Nanobody design against a Rho termination factor N-terminal domain-containing protein

The target was a Rho termination factor N-terminal domain-containing protein from Hyphomicrobiales, possibly a single domain of it. The site comprised two helical stretches and the short strand and loop between them, with a mix of hydrophobic and charged side chains.

Target sequence: MSRYTVEITNGTATDAQGTIGYDPPLRTFFLQGFPHPKTDECALWFGTFLEEFLTLESIIKTARAQGYEVRGLKREMILAMLNEAGPPHPPSLGERLGIVR

Starting nanobody: EVKLVESGGGLVQPGGSLRLSCAASGSILDIYNIGWYRQTPGKQRDLVADISITGSTKYGDSVKGRFTISRDNTKNTVYLQMNSLKPEDTAVYYCYGRDLGFDEYWGQGTQVTVSS

Predicted starting complex, target first:
């Protein structure tokens, strides 16, 4: 699982310690930011479901549609996450055997 | 911020060849993907060719085997080599790119006309 620090802004506030990465078990990019000061919950938390965000573009555009801009993505972060994601994955064993439809 | 400038369009006979160039302002290393779309009047812009940050290429079905996209990082330029041109390749060709934040950039377009 790769995790990189990014800056996230919602137009009025900035979280300079936002996190973007790729979760191989869920096969999704994820984005977290704006943690509650007294809990582990984040106001921004995408990428919690199996195959929710298959591409980096999709999670960035989804965040943007909800008023969040992600800044500070660097070439090396992107290449590392893309390498971890790899080419499109075949269906899981359960999916291939028809157990999960 | 990225600015894209196309060149190399023109008039060519069927079966001929043409090479388009797209010069990018700023470093091409700050580009997620860059390539070419084309448009005929009244139609949507269709993918012609694209080269990604990993170097992977994509082509529209109608141009596979005839067109080749390449990148020269030292000149911040992307090339589209168009061979075996057909009248149906007549269109305005736009350079298209996305930066690392996935903001989109379009060139002004260059006309390619394939006619006898």

None of these binders was made or assayed, so every structure and outcome is a prediction. Residues are numbered sequentially along each chain, with no antibody numbering scheme. Each candidate was built on the working design, meaning the best binder up to that point.

The first candidate carried Phe102→Gln in the binder's CDR3 loop, where the phenylalanine lay against target Leu56, Glu57 and Ile60. Predicted binding was greatly reduced, and the edit was dropped. The variant could not be placed reliably, suggesting that a polar amide was a poor substitute for the ring on this helix.

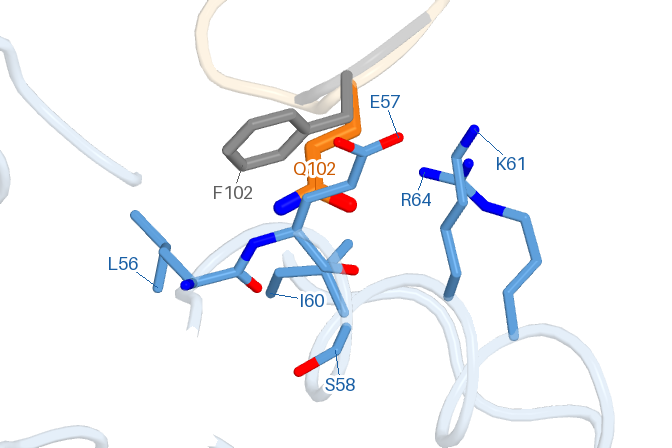
Phe102→Gln laid onto the earlier pose, with the old side chain gray, the new one orange and target residues, including Leu56, Glu57 and Ile60, blue. Throughout, dashed lines are the polar contacts of just the one model drawn; only those that persist from model to model count as bonds in the text.

Gly101→Tyr changed a CDR3 residue whose only contact was a backbone hydrogen bond to target Arg64. This candidate was predicted to bind better and became the working design. Tyrosine kept that bond, rested against target Val70, Arg71 and Leu73, and hydrogen-bonded to the backbone of Gly72 and Leu73. The gain probably came from engaging surface that glycine could not reach.

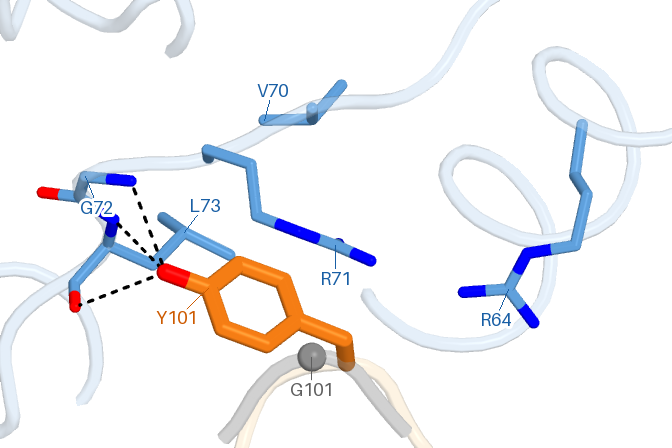
Gly101→Tyr with target Arg64 and Val70 through Leu73.

Leu100→Phe and Asp103→Asn came together in CDR3. The leucine had touched target Lys74 and Ile78, and the aspartate had formed a salt bridge with Arg64. Predicted binding improved, and both edits were carried forward. Phe100 spanned target Leu73, Lys74, Arg75 and Ile78, while Asn103 only grazed Arg64. Broader packing may have outweighed the lost bridge, although neither edit was tried alone.

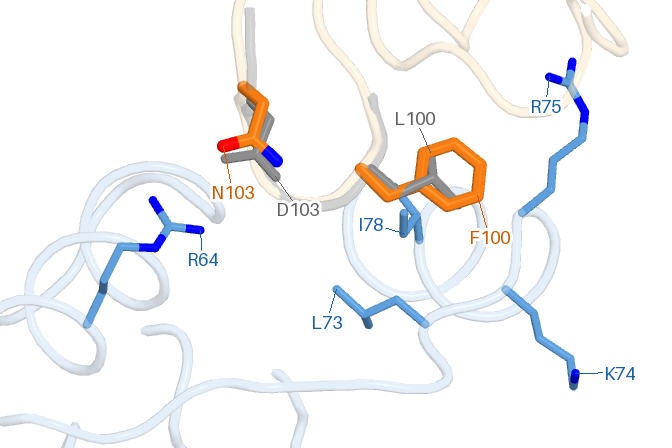
Leu100→Phe and Asp103→Asn with target Arg64, Leu73 through Arg75, and Ile78.

Leu29→Ser in CDR1 was paired with Phe102→Met. Leu29 had met target Arg75 through packing and a backbone hydrogen bond, while Phe102 had covered Leu56, Glu57 and Ile60. The pair scored far below the working design and was discarded. Ser29 made no lasting contact, whereas Met102 kept the ring's partners, perhaps with a looser fit.

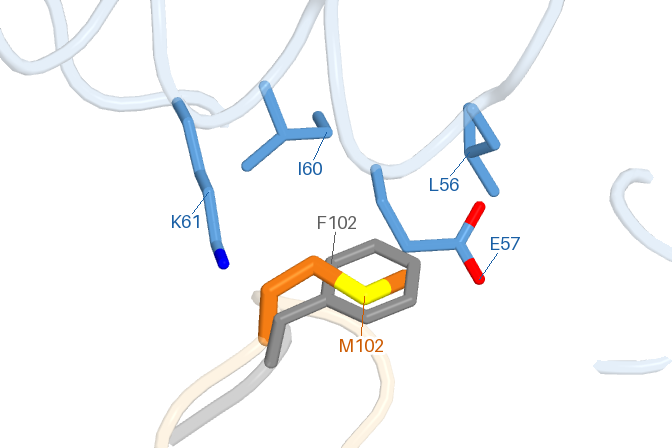
Phe102→Met with target Leu56, Glu57, Ile60 and Lys61.

Leu29→Gln and Ile31→Phe, both in CDR1, replaced the leucine on target Arg75 and an isoleucine with no stable target contact. Together they were predicted to strengthen binding, and both entered the working design. Gln29 retained only the backbone bond to Arg75, and Phe31 found no steady partner, so the contacts did not explain the gain.

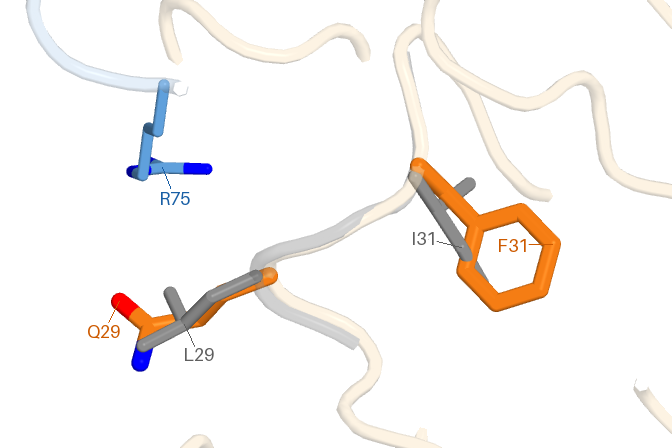
Leu29→Gln and Ile31→Phe with target Arg75.

The next candidate combined Arg98→Phe and Asn103→Asp in CDR3. Arg98 had formed a salt bridge with target Glu57, close to the like charge of Lys61, and Asn103 had brushed Arg64. Predicted binding was reduced, and neither edit was kept. Phe98 had no lasting contact, Asp103 regained the Arg64 bridge, and binder Tyr32 reached target Leu56. The bridge to Glu57 may have been worth more than these gains.

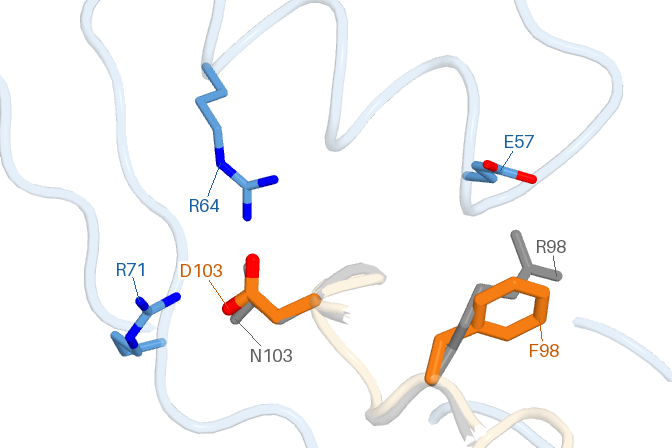
Arg98→Phe and Asn103→Asp with target Glu57, Arg64 and Arg71.

Ile53→Leu altered a CDR2 residue that sat against target Arg75, Ile78 and Leu79 and made a backbone hydrogen bond to Arg75. The candidate was predicted to bind worse, so isoleucine stayed. Leucine kept Ile78 and Leu79 but lost Arg75, as did binder Gln29. Since the two side chains are isomers, the position of the branch probably mattered to the fit.

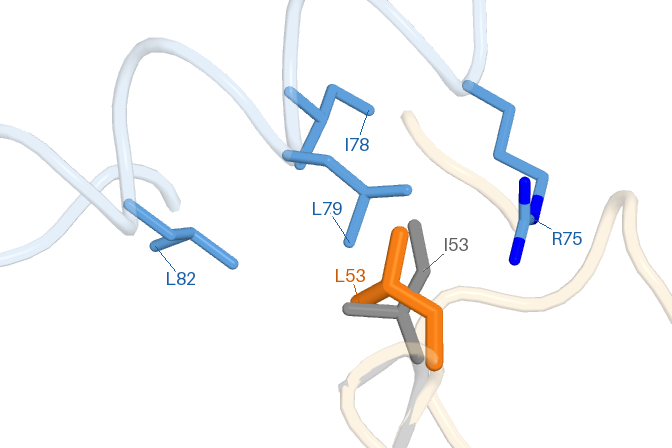
Ile53→Leu with target Arg75, Ile78, Leu79 and Leu82.

Tyr101→Val removed the ring that lay along target Val70 through Leu73. Predicted binding was essentially unchanged, and the working design kept tyrosine. Valine preserved the backbone bond to target Arg64 and leaned on Ile60 instead. That hydrophobic contact may have made up for leaving the strand and loop.

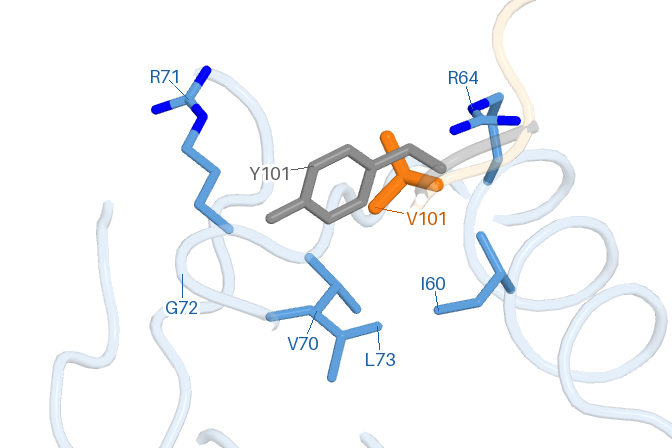
Tyr101→Val with target Ile60, Arg64 and Val70 through Leu73.

Phe100→Thr and Phe102→Ile replaced two rings, one on target Leu73 through Arg75 and Ile78, the other on Leu56, Glu57 and Ile60. The edits were predicted to destabilize the complex severely and were rejected. No dependable binding arrangement emerged. The smaller, branched side chains probably could not cover the same hydrophobic surface.

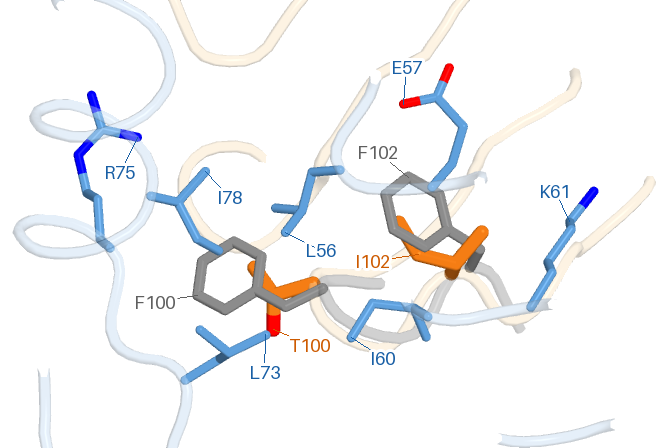
Phe100→Thr and Phe102→Ile with target residues including Leu56, Ile60, Leu73 and Ile78.

Thr54→Asp in CDR2 accompanied Tyr101→Trp. The threonine had skimmed target Leu79 and Leu82, and the tyrosine had engaged Arg64 and Val70 through Leu73. This candidate scored far below the working design and was set aside. Trp101 kept the Arg64 bond and hydrogen-bonded to the Val70 backbone but lost the tyrosine's packing, and binder Phe100 lost target Leu73. Asp54 only brushed Leu79. An oversized ring, a charge beside hydrophobic residues, or both could have been responsible.

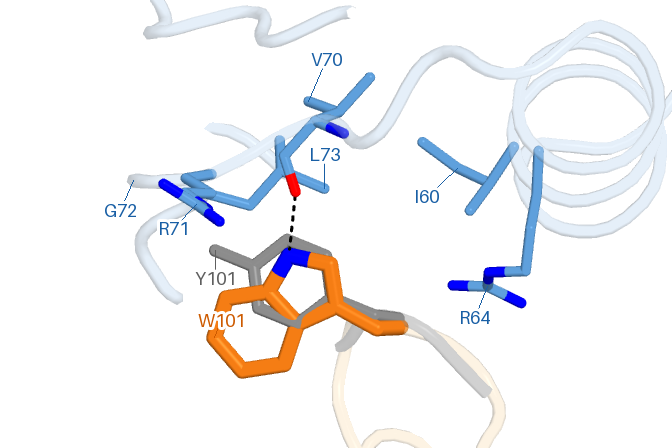
Tyr101→Trp with target Ile60, Arg64 and Val70 through Leu73.

Tyr32→Phe and Arg98→Gly changed a CDR1 residue resting on target Ile78 and Leu82 and the arginine paired with Glu57. They were predicted to weaken binding and were not retained. Phe32 kept both partners and added target Leu56, while Gly98 had no stable contact. The missing salt bridge was again a likely cause, though the lost hydroxyl or a more flexible CDR3 could have contributed.

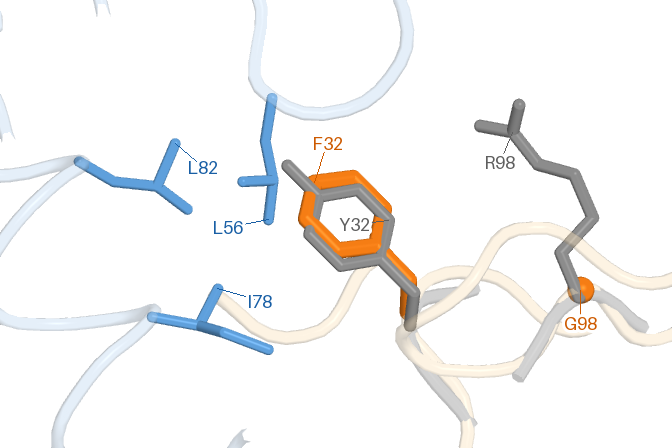
Tyr32→Phe and Arg98→Gly, with the old binder laid onto the new pose, beside target Leu56, Ile78 and Leu82.

Phe100→Gln and Asn103→Tyr replaced the ring on target Leu73 through Arg75 and Ile78, and the asparagine grazing Arg64. Predicted binding was reduced, leaving the working design as it was. Gln100 touched only Leu73, hydrogen-bonding to its backbone. Tyr103 lay against target Arg64 and hydrogen-bonded to it and Glu69, and binder Asp30 gained a bond to the target's Arg75 backbone. These polar contacts, which compete with water, apparently did not repay the lost packing.

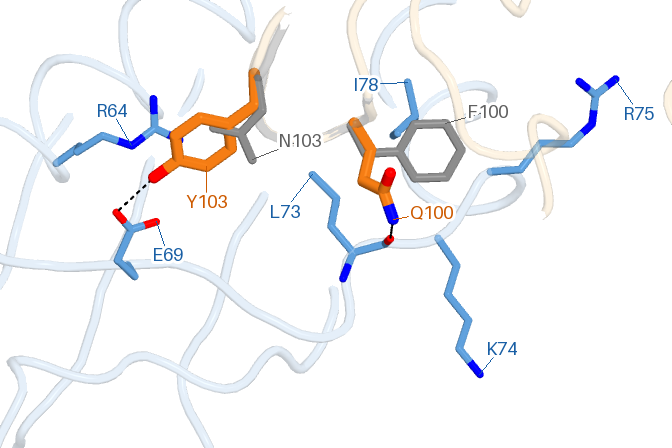
Phe100→Gln and Asn103→Tyr with target Arg64, Glu69, Leu73 through Arg75, and Ile78.

Phe102→Met was then tried alone, at the contact with target Leu56, Glu57 and Ile60. The candidate was predicted to bind far worse, and phenylalanine stayed. Methionine touched the same residues and binder Tyr32 gained Leu56, so the contacts alone did not account for the drop. A flat, rigid ring may have fitted this helix better than a flexible chain.

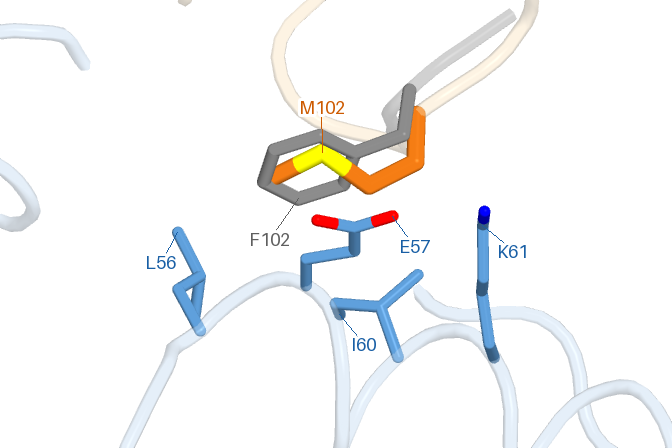
Phe102→Met beside target Leu56, Glu57, Ile60 and Lys61.

Tyr101→Arg and Phe102→Asn exchanged the neighbouring rings that covered the target's strand and loop and the patch around Ile60. Predicted binding was sharply reduced, and the pair was dropped. The binder could not be positioned with confidence. As with glutamine, a polar residue at binder position 102 may have been enough to cause this, leaving the arginine's effect unknown.

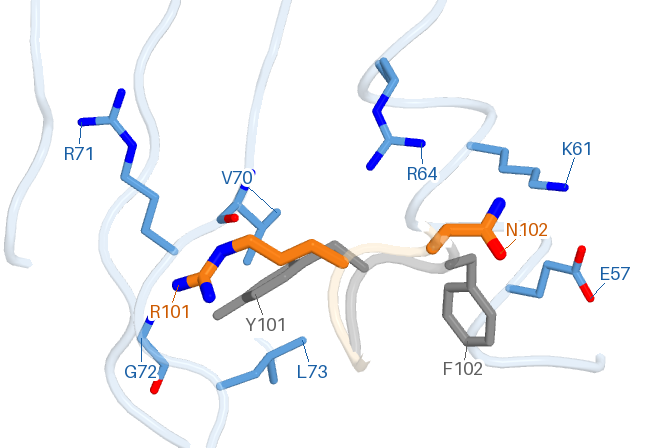
Tyr101→Arg and Phe102→Asn laid onto the earlier pose, with target Glu57, Lys61, Arg64 and Val70 through Leu73.

Phe100→Leu and Tyr101→Gly restored the starting residues in place of rings that together covered target Val70 through Arg75 and Ile78. The result scored far below the working design and was discarded. Leu100 touched Lys74, Arg75 and Ile78, and Gly101 kept only its backbone bond to Arg64. Uncovering target Val70 through Leu73 was the likely cost.

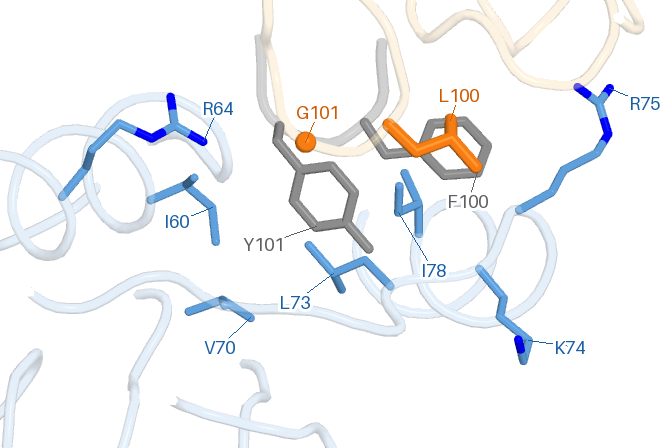
Phe100→Leu and Tyr101→Gly with target residues including Arg64, Val70, Leu73 and Ile78.

Phe100→Met and Tyr101→Ile put other hydrophobic side chains in place of the same rings on the target's strand, loop and adjoining helix. The edits were predicted to weaken binding and were not kept. Met100 reached only target Arg75 and Ile78, and Ile101 made just the backbone bond to Arg64. Hydrophobic character without a matching shape seemed insufficient.

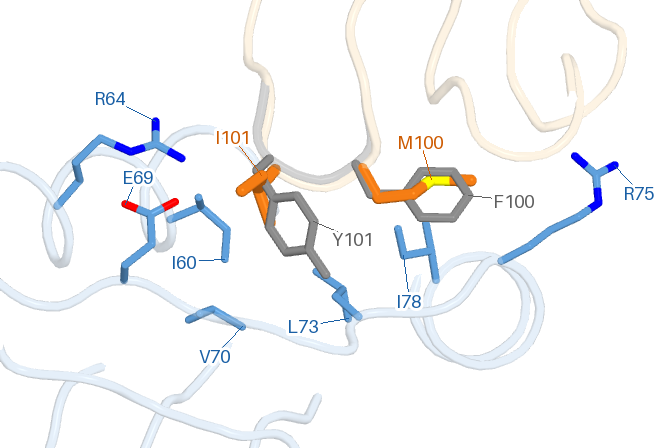
Phe100→Met and Tyr101→Ile with target residues including Arg64, Leu73, Arg75 and Ile78.

The best design overall carried Leu29→Gln, Ile31→Phe, Leu100→Phe, Gly101→Tyr and Asp103→Asn. It was predicted to bind far better than the starting nanobody, and its interface was modelled with confidence.

Final nanobody: EVKLVESGGGLVQPGGSLRLSCAASGSIQDFYNIGWYRQTPGKQRDLVADISITGSTKYGDSVKGRFTISRDNTKNTVYLQMNSLKPEDTAVYYCYGRDFYFNEYWGQGTQVTVSS

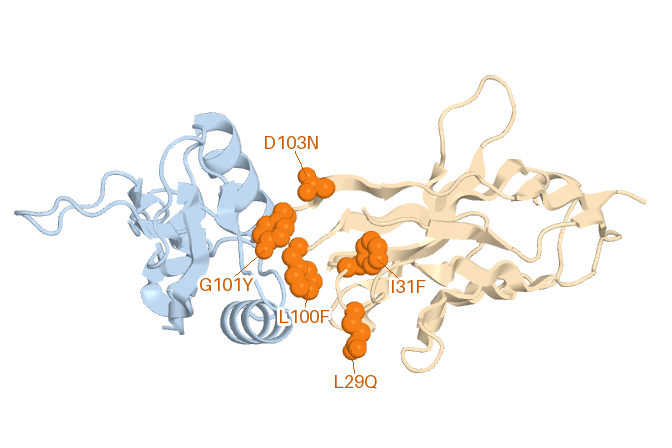
The final complex, with the target pale blue, the binder pale orange and side chains that differ from the start as orange spheres.

The predictions favored a binder whose CDR3 spread aromatic side chains across the site. Phe102, on target Leu56, Glu57 and Ile60, was the clearest preference, since every candidate lacking it scored far lower. Phenylalanine also appeared best at position 100, linking the target's loop to Ile78, although that position was never edited alone. Position 101 accepted either tyrosine on the strand and loop or valine on target Ile60, each with a backbone bond to Arg64.

Around this core, the predictions favored binder Ile53 against target Arg75, Ile78 and Leu79 and, on the evidence of paired edits, binder Arg98 opposite target Glu57. Binder Tyr32 covered target Ile78 and Leu82, and Gln29 with Phe31 helped for unclear reasons, while the salt bridge from position 103 appeared dispensable. The changes to avoid, by these predictions, were polar or non-aromatic residues at binder positions 100 and 102, glycine at 101, leucine at 53, and loss of the salt bridge to target Glu57.